A nanobody against a group II intron maturase

The surface this nanobody covers belongs to a group II intron maturase from Actinomycetes, or possibly one domain of it. It is a mostly helical patch where aromatic and aliphatic side chains lie among positively charged ones. Nothing here is measured in a lab: the structures are computed, and each outcome is a model's judgment of the interface.

Target sequence: MAFDKNRKQVYTGFLPAVSPDKLTEMSRKLAAWRIHRRTNQTLSEIARWLNPVLRGWFNYFTVFYPSRVKPLCERIDRHLMRWAQWKYERFKRSDKKARQWLKAVRERAPRLFAHWELRY

Starting binder: QVQLVESGGGSVQAGGSLRLSCAASGSISSSTYMGWFRQAPGKEREGVAALDVSDFIPYYANSVKGRFTVSLDNAKNTVYLQMNSLKPEDTALYYCAARKNRRNRFFSPEYYDYWGQGTQVTVSA

Predicted starting complex, target first:
């Protein structure tokens, strides 16, 4: 683990240069943004600032670790569901309703969030 | 500067279905509401369904819950009202409306800035 990290910092085009710590770091950054608390923003406003970051992350993962893309996408969706649950009383105590809502949004606006363009 | 054009009205027997369309011209901000209202003869205009177009949250009058569905096609800039299990009391002139303000009373017609001309729905017994 540790010695692999040193090799990862100097490589061009050689895999696997990136440890599981990178996924943990991205998950921590995602959580630190506290999307669920941004209830004064609309979903479109959230997508506008989040999408550039998501595109950067997925350009990285598609090149180096494409198999890790699905769990990250699912985690992003869970943060969006939690946001809806904090913003709207009808979802507050129902993961099922929030999930159904998010599914409906994705079906109607499949390009609203950058990660929805990926299969997962 | 939003222009709204409704279509899809007509006559149908009770139990039937109709789908109303509301094509919007000009830009609809993701922070606006789109509403469907109706007015039967001798009655006040009442809200039927509304959609928060930025968060895709539908709202329904109790009289239509479970029978009507409001939806949005962003690519076509068009809002739909799917009306199933229609009843004679659904007979009315149906209006599409849009607003820019984000006040909570989404069935209050006075908060809507733009209105279509209406499309007639007639449900026979």
């Amino acid at each position: 683990m540790a010695f692999d990290k040193n090799r990862k910092q100097v490589y061009t085009g050689f895999l696997p240069a990136v440890s599981p710590d990178k996924l943990t770091e991205m998950s921590r950054k995602l959580a630190a943004w506290r999307i669920h608390r941004r209830t004064n923003q609309t979903l479109s406003e959230i997508a506008r600032w989040l999408n550039p970051v998501l595109r950067g992350w997925f350009n990285y993962f598609t090149v180096f670790y494409p198999s890790r893309v699905k769990p990250l996408c699912e985690r992003i969706d869970r943060h969006l569901m939690r946001w809806a649950q904090w913003k709207y009383e009808r979802f507050k105590r129902s993961d099922k309703k929030a999930r159904q809502w998010l599914k409906a949004v994705r079906e109607r606006a499949p390009r609203l969030f950058a990660h929805w363009e990926l299969r997962y | 500067q939003v222009q709204l054009v409704e279509s899809g009205g007509g006559s149908v027997q009770a139990g039937g279905s109709l789908r109303l369309s509301c094509a919007a011209s000009g830009s609809i901000s993701s922070s606006t509401y789109m509403g469907w209202f109706r007015q039967a003869p001798g009655k006040e205009r009442e809200g039927v369904a509304a959609l928060d177009v930025s968060d895709f949250i539908p709202y329904y009058a109790n009289s239509v819950k479970g029978r009507f569905t409001v939806s949005l096609d962003n690519a076509k800039n068009t809002v739909y009202l799917q009306m199933n299990s229609l009843k004679p009391e659904d007979t009315a002139l149906y209006y599409c409306a849009a607003r820019k303000n984000r006040r909570n009373r989404f069935f209050s017609p006075e908060y809507y800035d733009y209105w279509g001309q209406g499309t007639q729905v007639t449900v026979s017994a």

Numbering runs sequentially along each chain, without an antibody scheme. At the start, binder residues Ser54 to Tyr59, in the CDR2 loop, make most of the contacts, while framework Ser71 hydrogen bonds to the target's Arg108. Each step modifies the best design so far.

The first step combines I57V in CDR2 with R102T in CDR3, which, per the model, probably lowers affinity sharply. Binder Ile57 rests against the target's Tyr88, Phe91 and Trp101, while binder Arg102 only grazes target Thr42. The variant cannot be placed reliably. Valine offers the aromatic rings less surface, but neither replacement is tested alone.

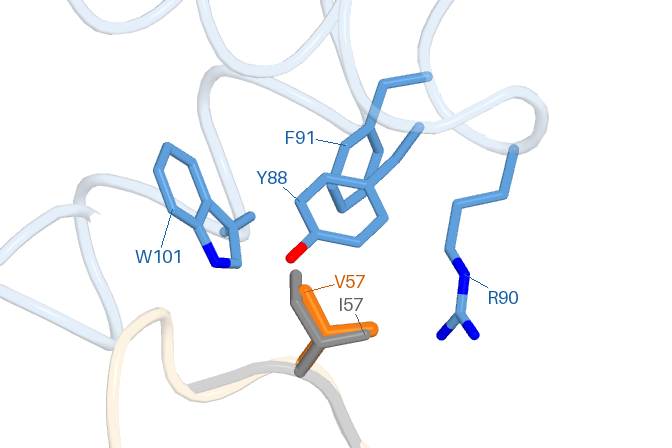
I57V beside target Tyr88, Arg90, Phe91 and Trp101, with the old side chain gray, the new one orange and target residues blue. In every panel, a dashed line is a polar contact in that particular model; a bond that most other predictions lack is treated as absent in the text.

The S30R, F56D variant is predicted to bind far worse. Binder Ser30, in CDR1, has no lasting contact, but Phe56 lies against the target's Val105. Putting a short, charged aspartate on that hydrophobic surface plausibly explains why no clear pose emerges.

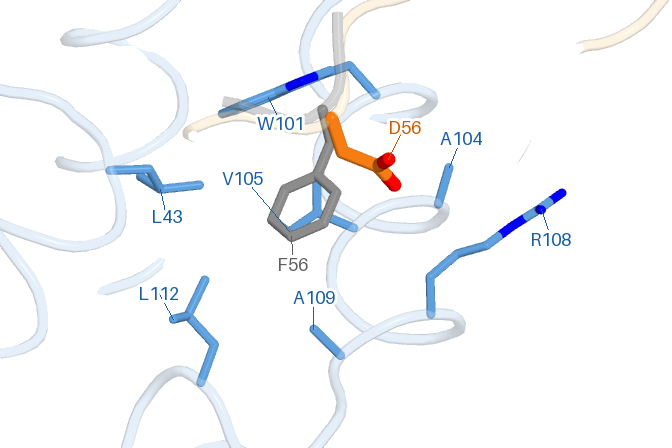
F56D near target Trp101, Val105 and Arg108.

With S30D, D52E and R102G, the modelled strength of binding persists, and the starting design stays. Binder position 30 remains out of contact, Glu52 brushes target Tyr88 as Asp52 does, and Gly102 gives up a faint touch on target Thr42. The binder's Arg102 therefore looks dispensable.

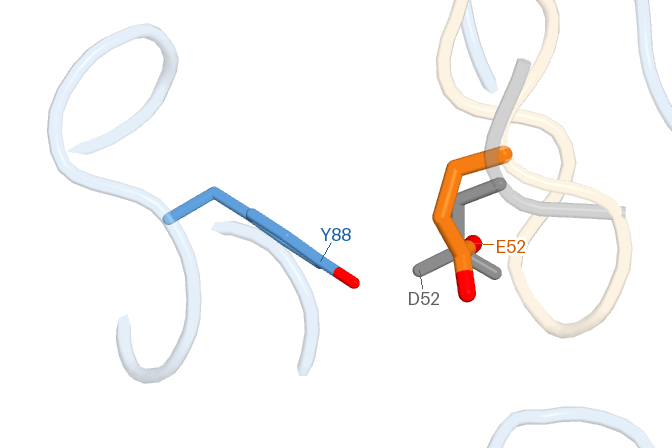
D52E beside target Tyr88.

As for F56L with I57P, the prediction is far weaker binding. The binder's contacts with target Val105 and the neighboring aromatic rings give way to an uncertain placement. Leucine removes a flat ring and proline restricts the backbone, and either could unsettle CDR2.

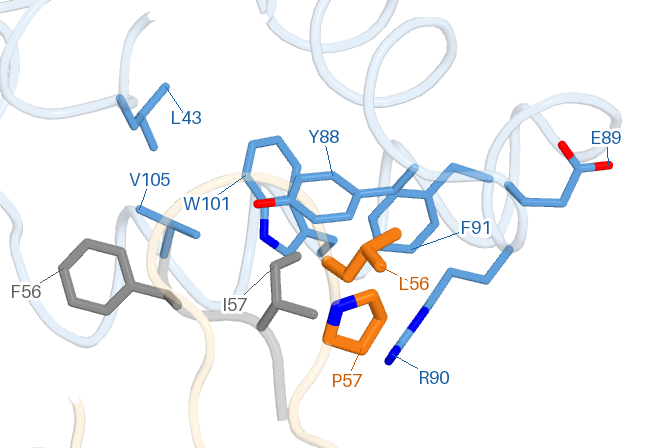
F56L and I57P near target Tyr88, Phe91, Trp101 and Val105.

Carrying D55W and P58Q, the binder is expected to bind far worse than the best design so far. Its Asp55 forms a salt bridge with target Lys87, hydrogen bonds to Tyr88 and the Leu43 backbone, and nestles against Trp83 and Tyr88. The backbones of binder Asp55 and Pro58 also bond to target Trp101 and Arg90, respectively. Bulky, neutral tryptophan cannot copy a carboxylate's interactions, which may be why the variant has no settled pose.

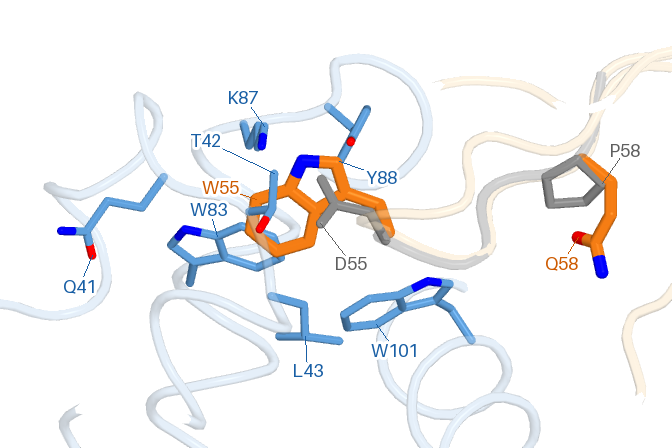
D55W and P58Q, with target Leu43, Trp83, Lys87 and Tyr88.

According to the model, F56L with R102P probably cuts affinity greatly. No dependable arrangement replaces the one that sets binder Phe56 against target Val105. Suspicion again falls on the missing ring, although proline could also distort CDR3.

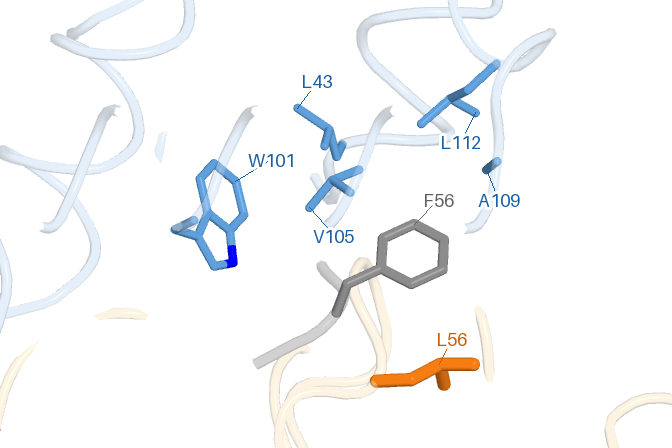
F56L near target Trp101, Val105 and Leu112.

The S31G, D55G variant binds worse in the prediction. Binder Ser31 has no regular partner, but glycine at 55 removes the side chain that engages target Leu43, Lys87 and Tyr88. The pose becomes uncertain, suggesting that the position needs more than a small residue.

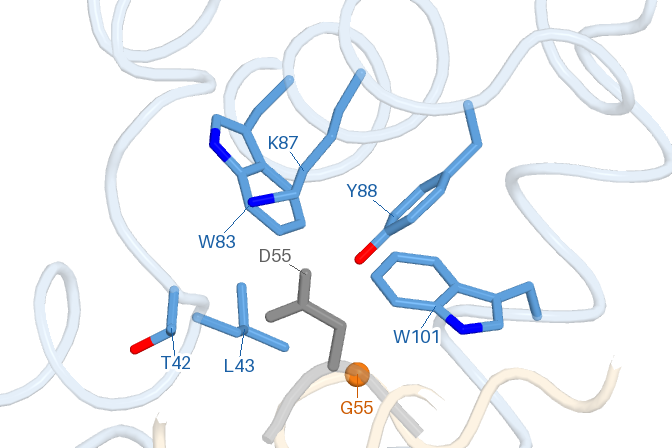
D55G among target Leu43, Trp83, Lys87 and Tyr88.

For F56Y with I57V, the predicted strength of binding grows. Binder Tyr56 keeps target Val105 and also reaches Arg108, which stops packing against binder Ser71. Binder Val57 retains only target Tyr88. Tyrosine preserves the ring and adds a polar tip, which may suit a hydrophobic patch edged by arginine. Both replacements carry forward, so valine at 57 is acceptable in this company.

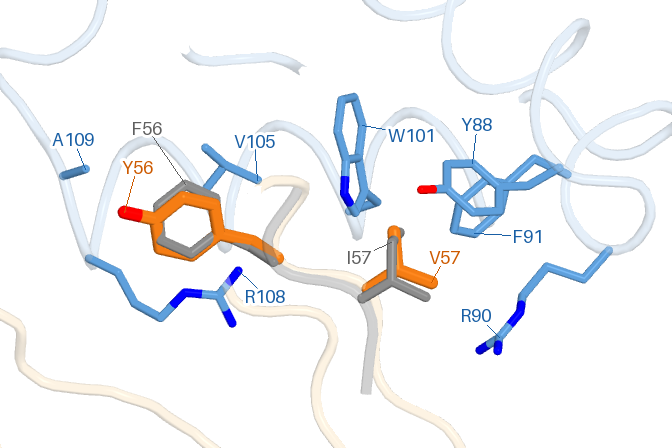
F56Y and I57V near target Tyr88, Val105 and Arg108.

Turning to P58V with Y59L, the computed result is far worse binding. Binder Pro58 and Tyr59 hold target Arg90 through a backbone hydrogen bond and side-chain packing, respectively. The variant has no trustworthy pose, leaving the cause unclear.

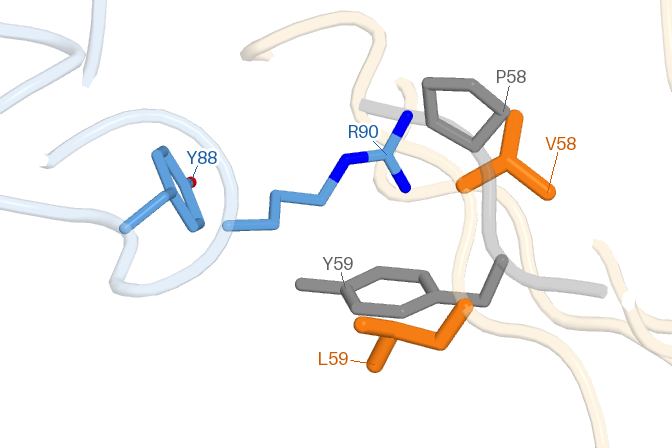
P58V and Y59L beside target Tyr88 and Arg90.

With R99K and N101S in CDR3, the binder is predicted to bind far worse than the best design so far. Neither original residue touches the target consistently, yet the model can no longer seat the binder with confidence. The contacts do not explain this.

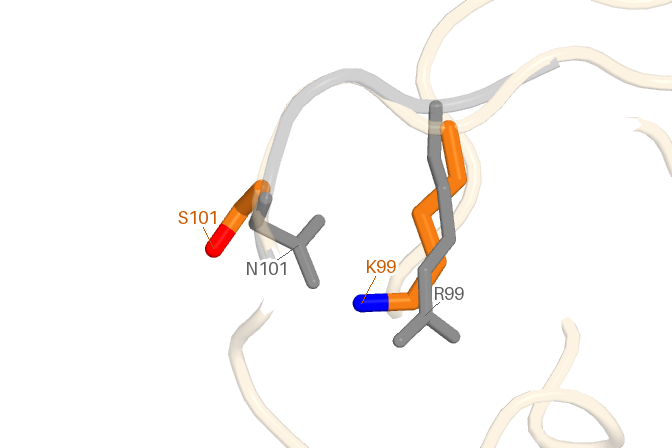
R99K and N101S, with no target residue close enough to draw.

Per the model, D55I with Y56E probably lowers affinity steeply. Isoleucine cannot make the binder's salt bridge to target Lys87, and glutamate removes the ring lying against target Val105 and Arg108. The placement is doubtful, so an acid one position along apparently does not compensate.

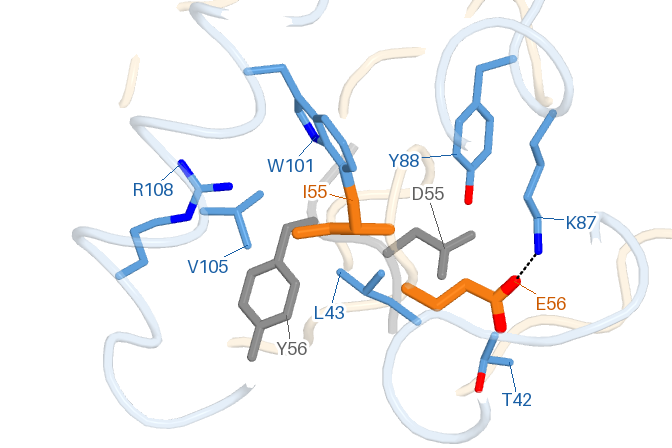
D55I and Y56E near target Lys87, Tyr88, Val105 and Arg108.

The P58V, Y59T variant is expected to bind about as well, and is not kept. The pose shifts: binder Val58 meets target Arg108, and binder Thr59 has no stable contact. Binder Asp55 trades target Leu43, Trp83 and Lys87 for a salt bridge with Arg90, while binder Tyr56 hydrogen bonds to target Ser44 and touches Leu112. These gains may offset the losses, and valine at 58 is evidently not always harmful.

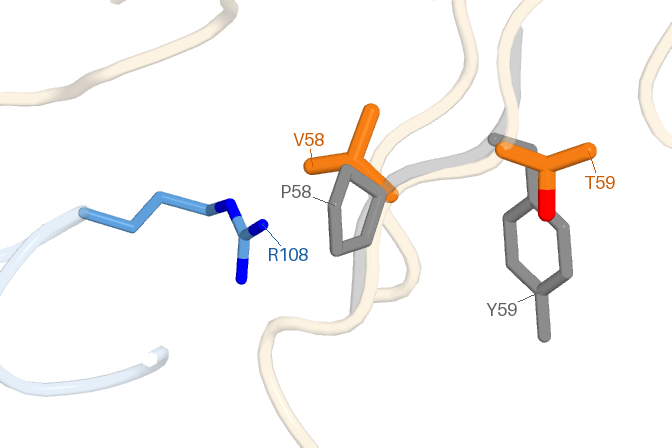
P58V and Y59T, with target Arg108.

For D55I with Y59E, the computed strength of binding shrinks greatly. The binder loses the carboxylate facing target Lys87 and the ring against target Arg90. Glutamate could in principle pair with that arginine, but no convincing pose results.

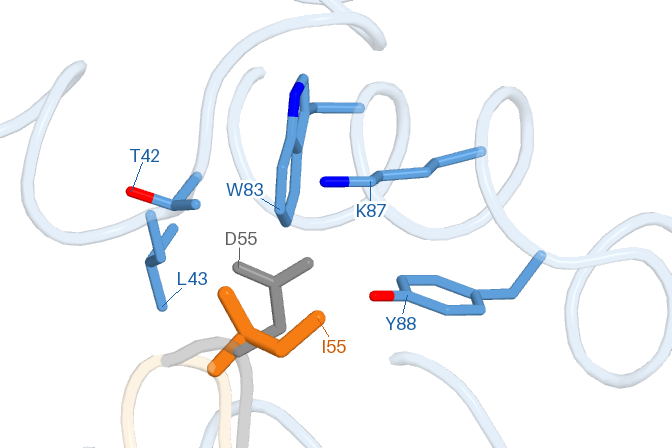
D55I among target Leu43, Trp83, Lys87 and Tyr88.

Here is the prediction for D52F, S54T and F106Y together: the variant binds better. Binder Phe52 packs against target Tyr88, which aspartate only skims, and binder Thr54 keeps serine's contact with target Thr42. Binder Tyr106, in CDR3, has no sustained contact. Elsewhere, binder Tyr56 gains target Ala104, and binder Val57 gains target Arg90 and Phe91. Broader packing may explain the gain, though no replacement is isolated. All three carry forward.

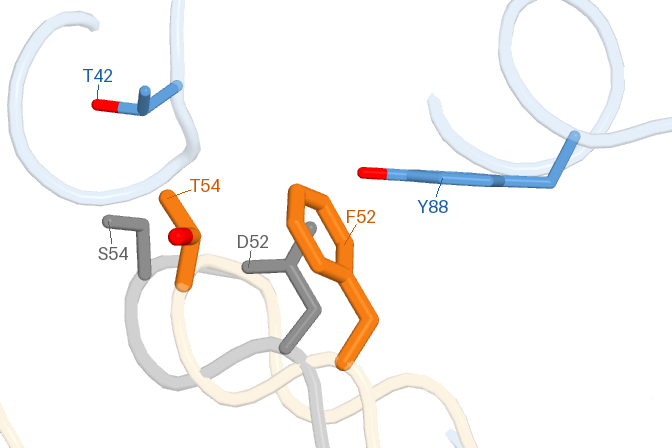
S54T and D52F beside target Thr42 and Tyr88.

Carrying Y56F and V57L, the binder is modelled to bind worse than the best design so far. Its Leu57 adds contact with target Trp101, but its Phe56 loses both a backbone hydrogen bond to that residue and contact with target Ala104. That bond does not use tyrosine's hydroxyl, so its loss suggests a small loop movement, which either replacement could cause.

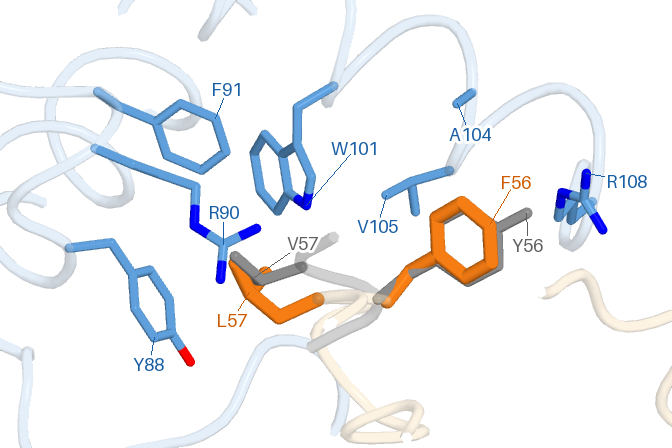
Y56F and V57L near target Tyr88, Trp101, Ala104 and Val105.

In the model, S31L with T54H probably boosts affinity. Binder Leu31, like serine, makes no regular contact. Binder His54 stays against target Thr42 and adds backbone hydrogen bonding with Ser44, including a link between the main chains. Binder Phe52 moves from target Tyr88 to Thr42, which binder Asp55 now touches too, and binder Tyr56 exchanges target Ala104 and Arg108 for Ala109. Histidine is the likelier contributor, but the two are not separated, and both are kept.

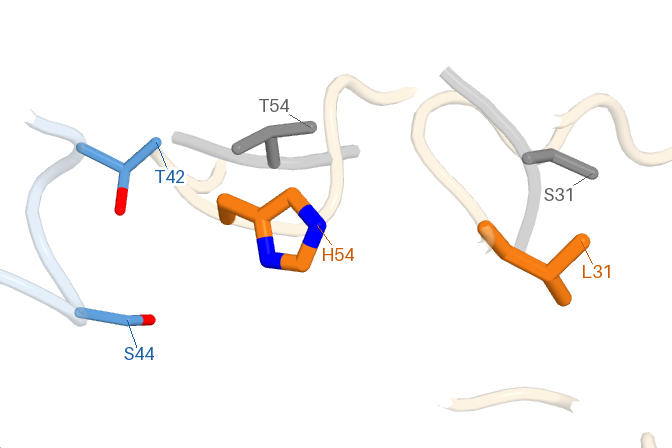
T54H and S31L, with target Thr42 and Ser44.

The Y56T, R102Y variant is predicted to bind far worse. Binder Arg102 has no steady partner here, whereas Tyr56 spreads across target Val105, Ala109 and Leu112. Threonine is probably too short to cover that surface, and the pose is left unresolved.

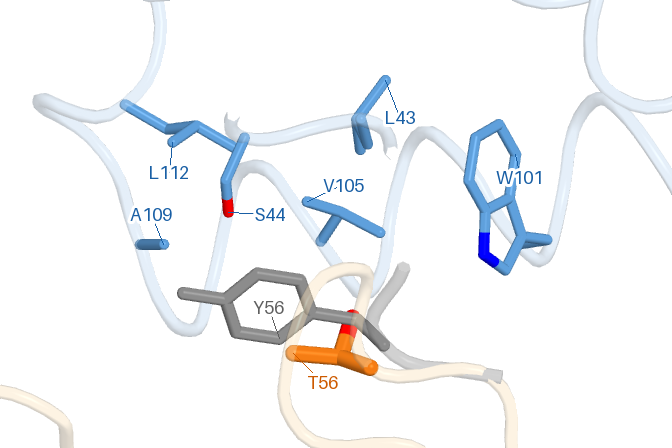
Y56T near target Trp101, Val105, Ala109 and Leu112.

The best design overall carries S31L, D52F, S54H, F56Y, I57V and F106Y. It has a confidently modelled interface and is predicted to bind far better than the start.

Final binder: QVQLVESGGGSVQAGGSLRLSCAASGSISSLTYMGWFRQAPGKEREGVAALFVHDYVPYYANSVKGRFTVSLDNAKNTVYLQMNSLKPEDTALYYCAARKNRRNRYFSPEYYDYWGQGTQVTVSA

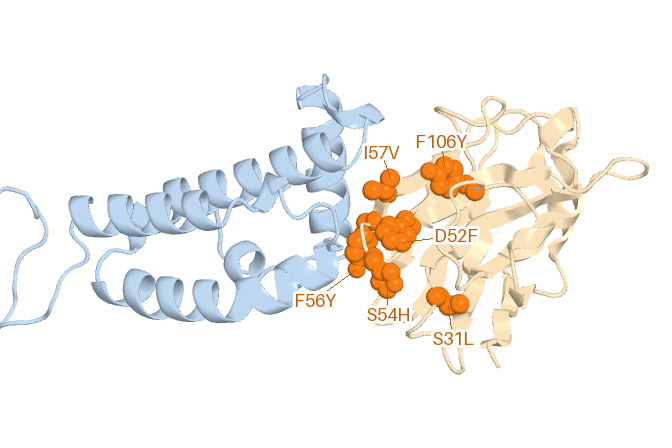
The whole final complex, with the target pale blue, the binder pale orange and side chains that differ from the start as orange spheres.

The predictions favor a binder that grips this target through CDR2. They favor aspartate at 55, facing target Lys87, Tyr88 and the Leu43 backbone, and an aromatic ring at 56, preferably tyrosine, over target Val105, Ala109 and Leu112. Around that pair, the best design sets Phe52 and His54 against target Thr42, and a compact, hydrophobic Val57 against target Tyr88 and Trp101. Binder Pro58 and Tyr59 hold target Arg90, although a shifted pose can do without them, and binder Ser71 holds target Arg108.

Because replacements always come in groups, these preferences remain inferences. The predictions argue against removing the binder's acid at 55 or its ring at 56, since every variant that does so fares worse. They also discourage changing binder Arg99 and Asn101 together, even though neither makes a steady contact with the target.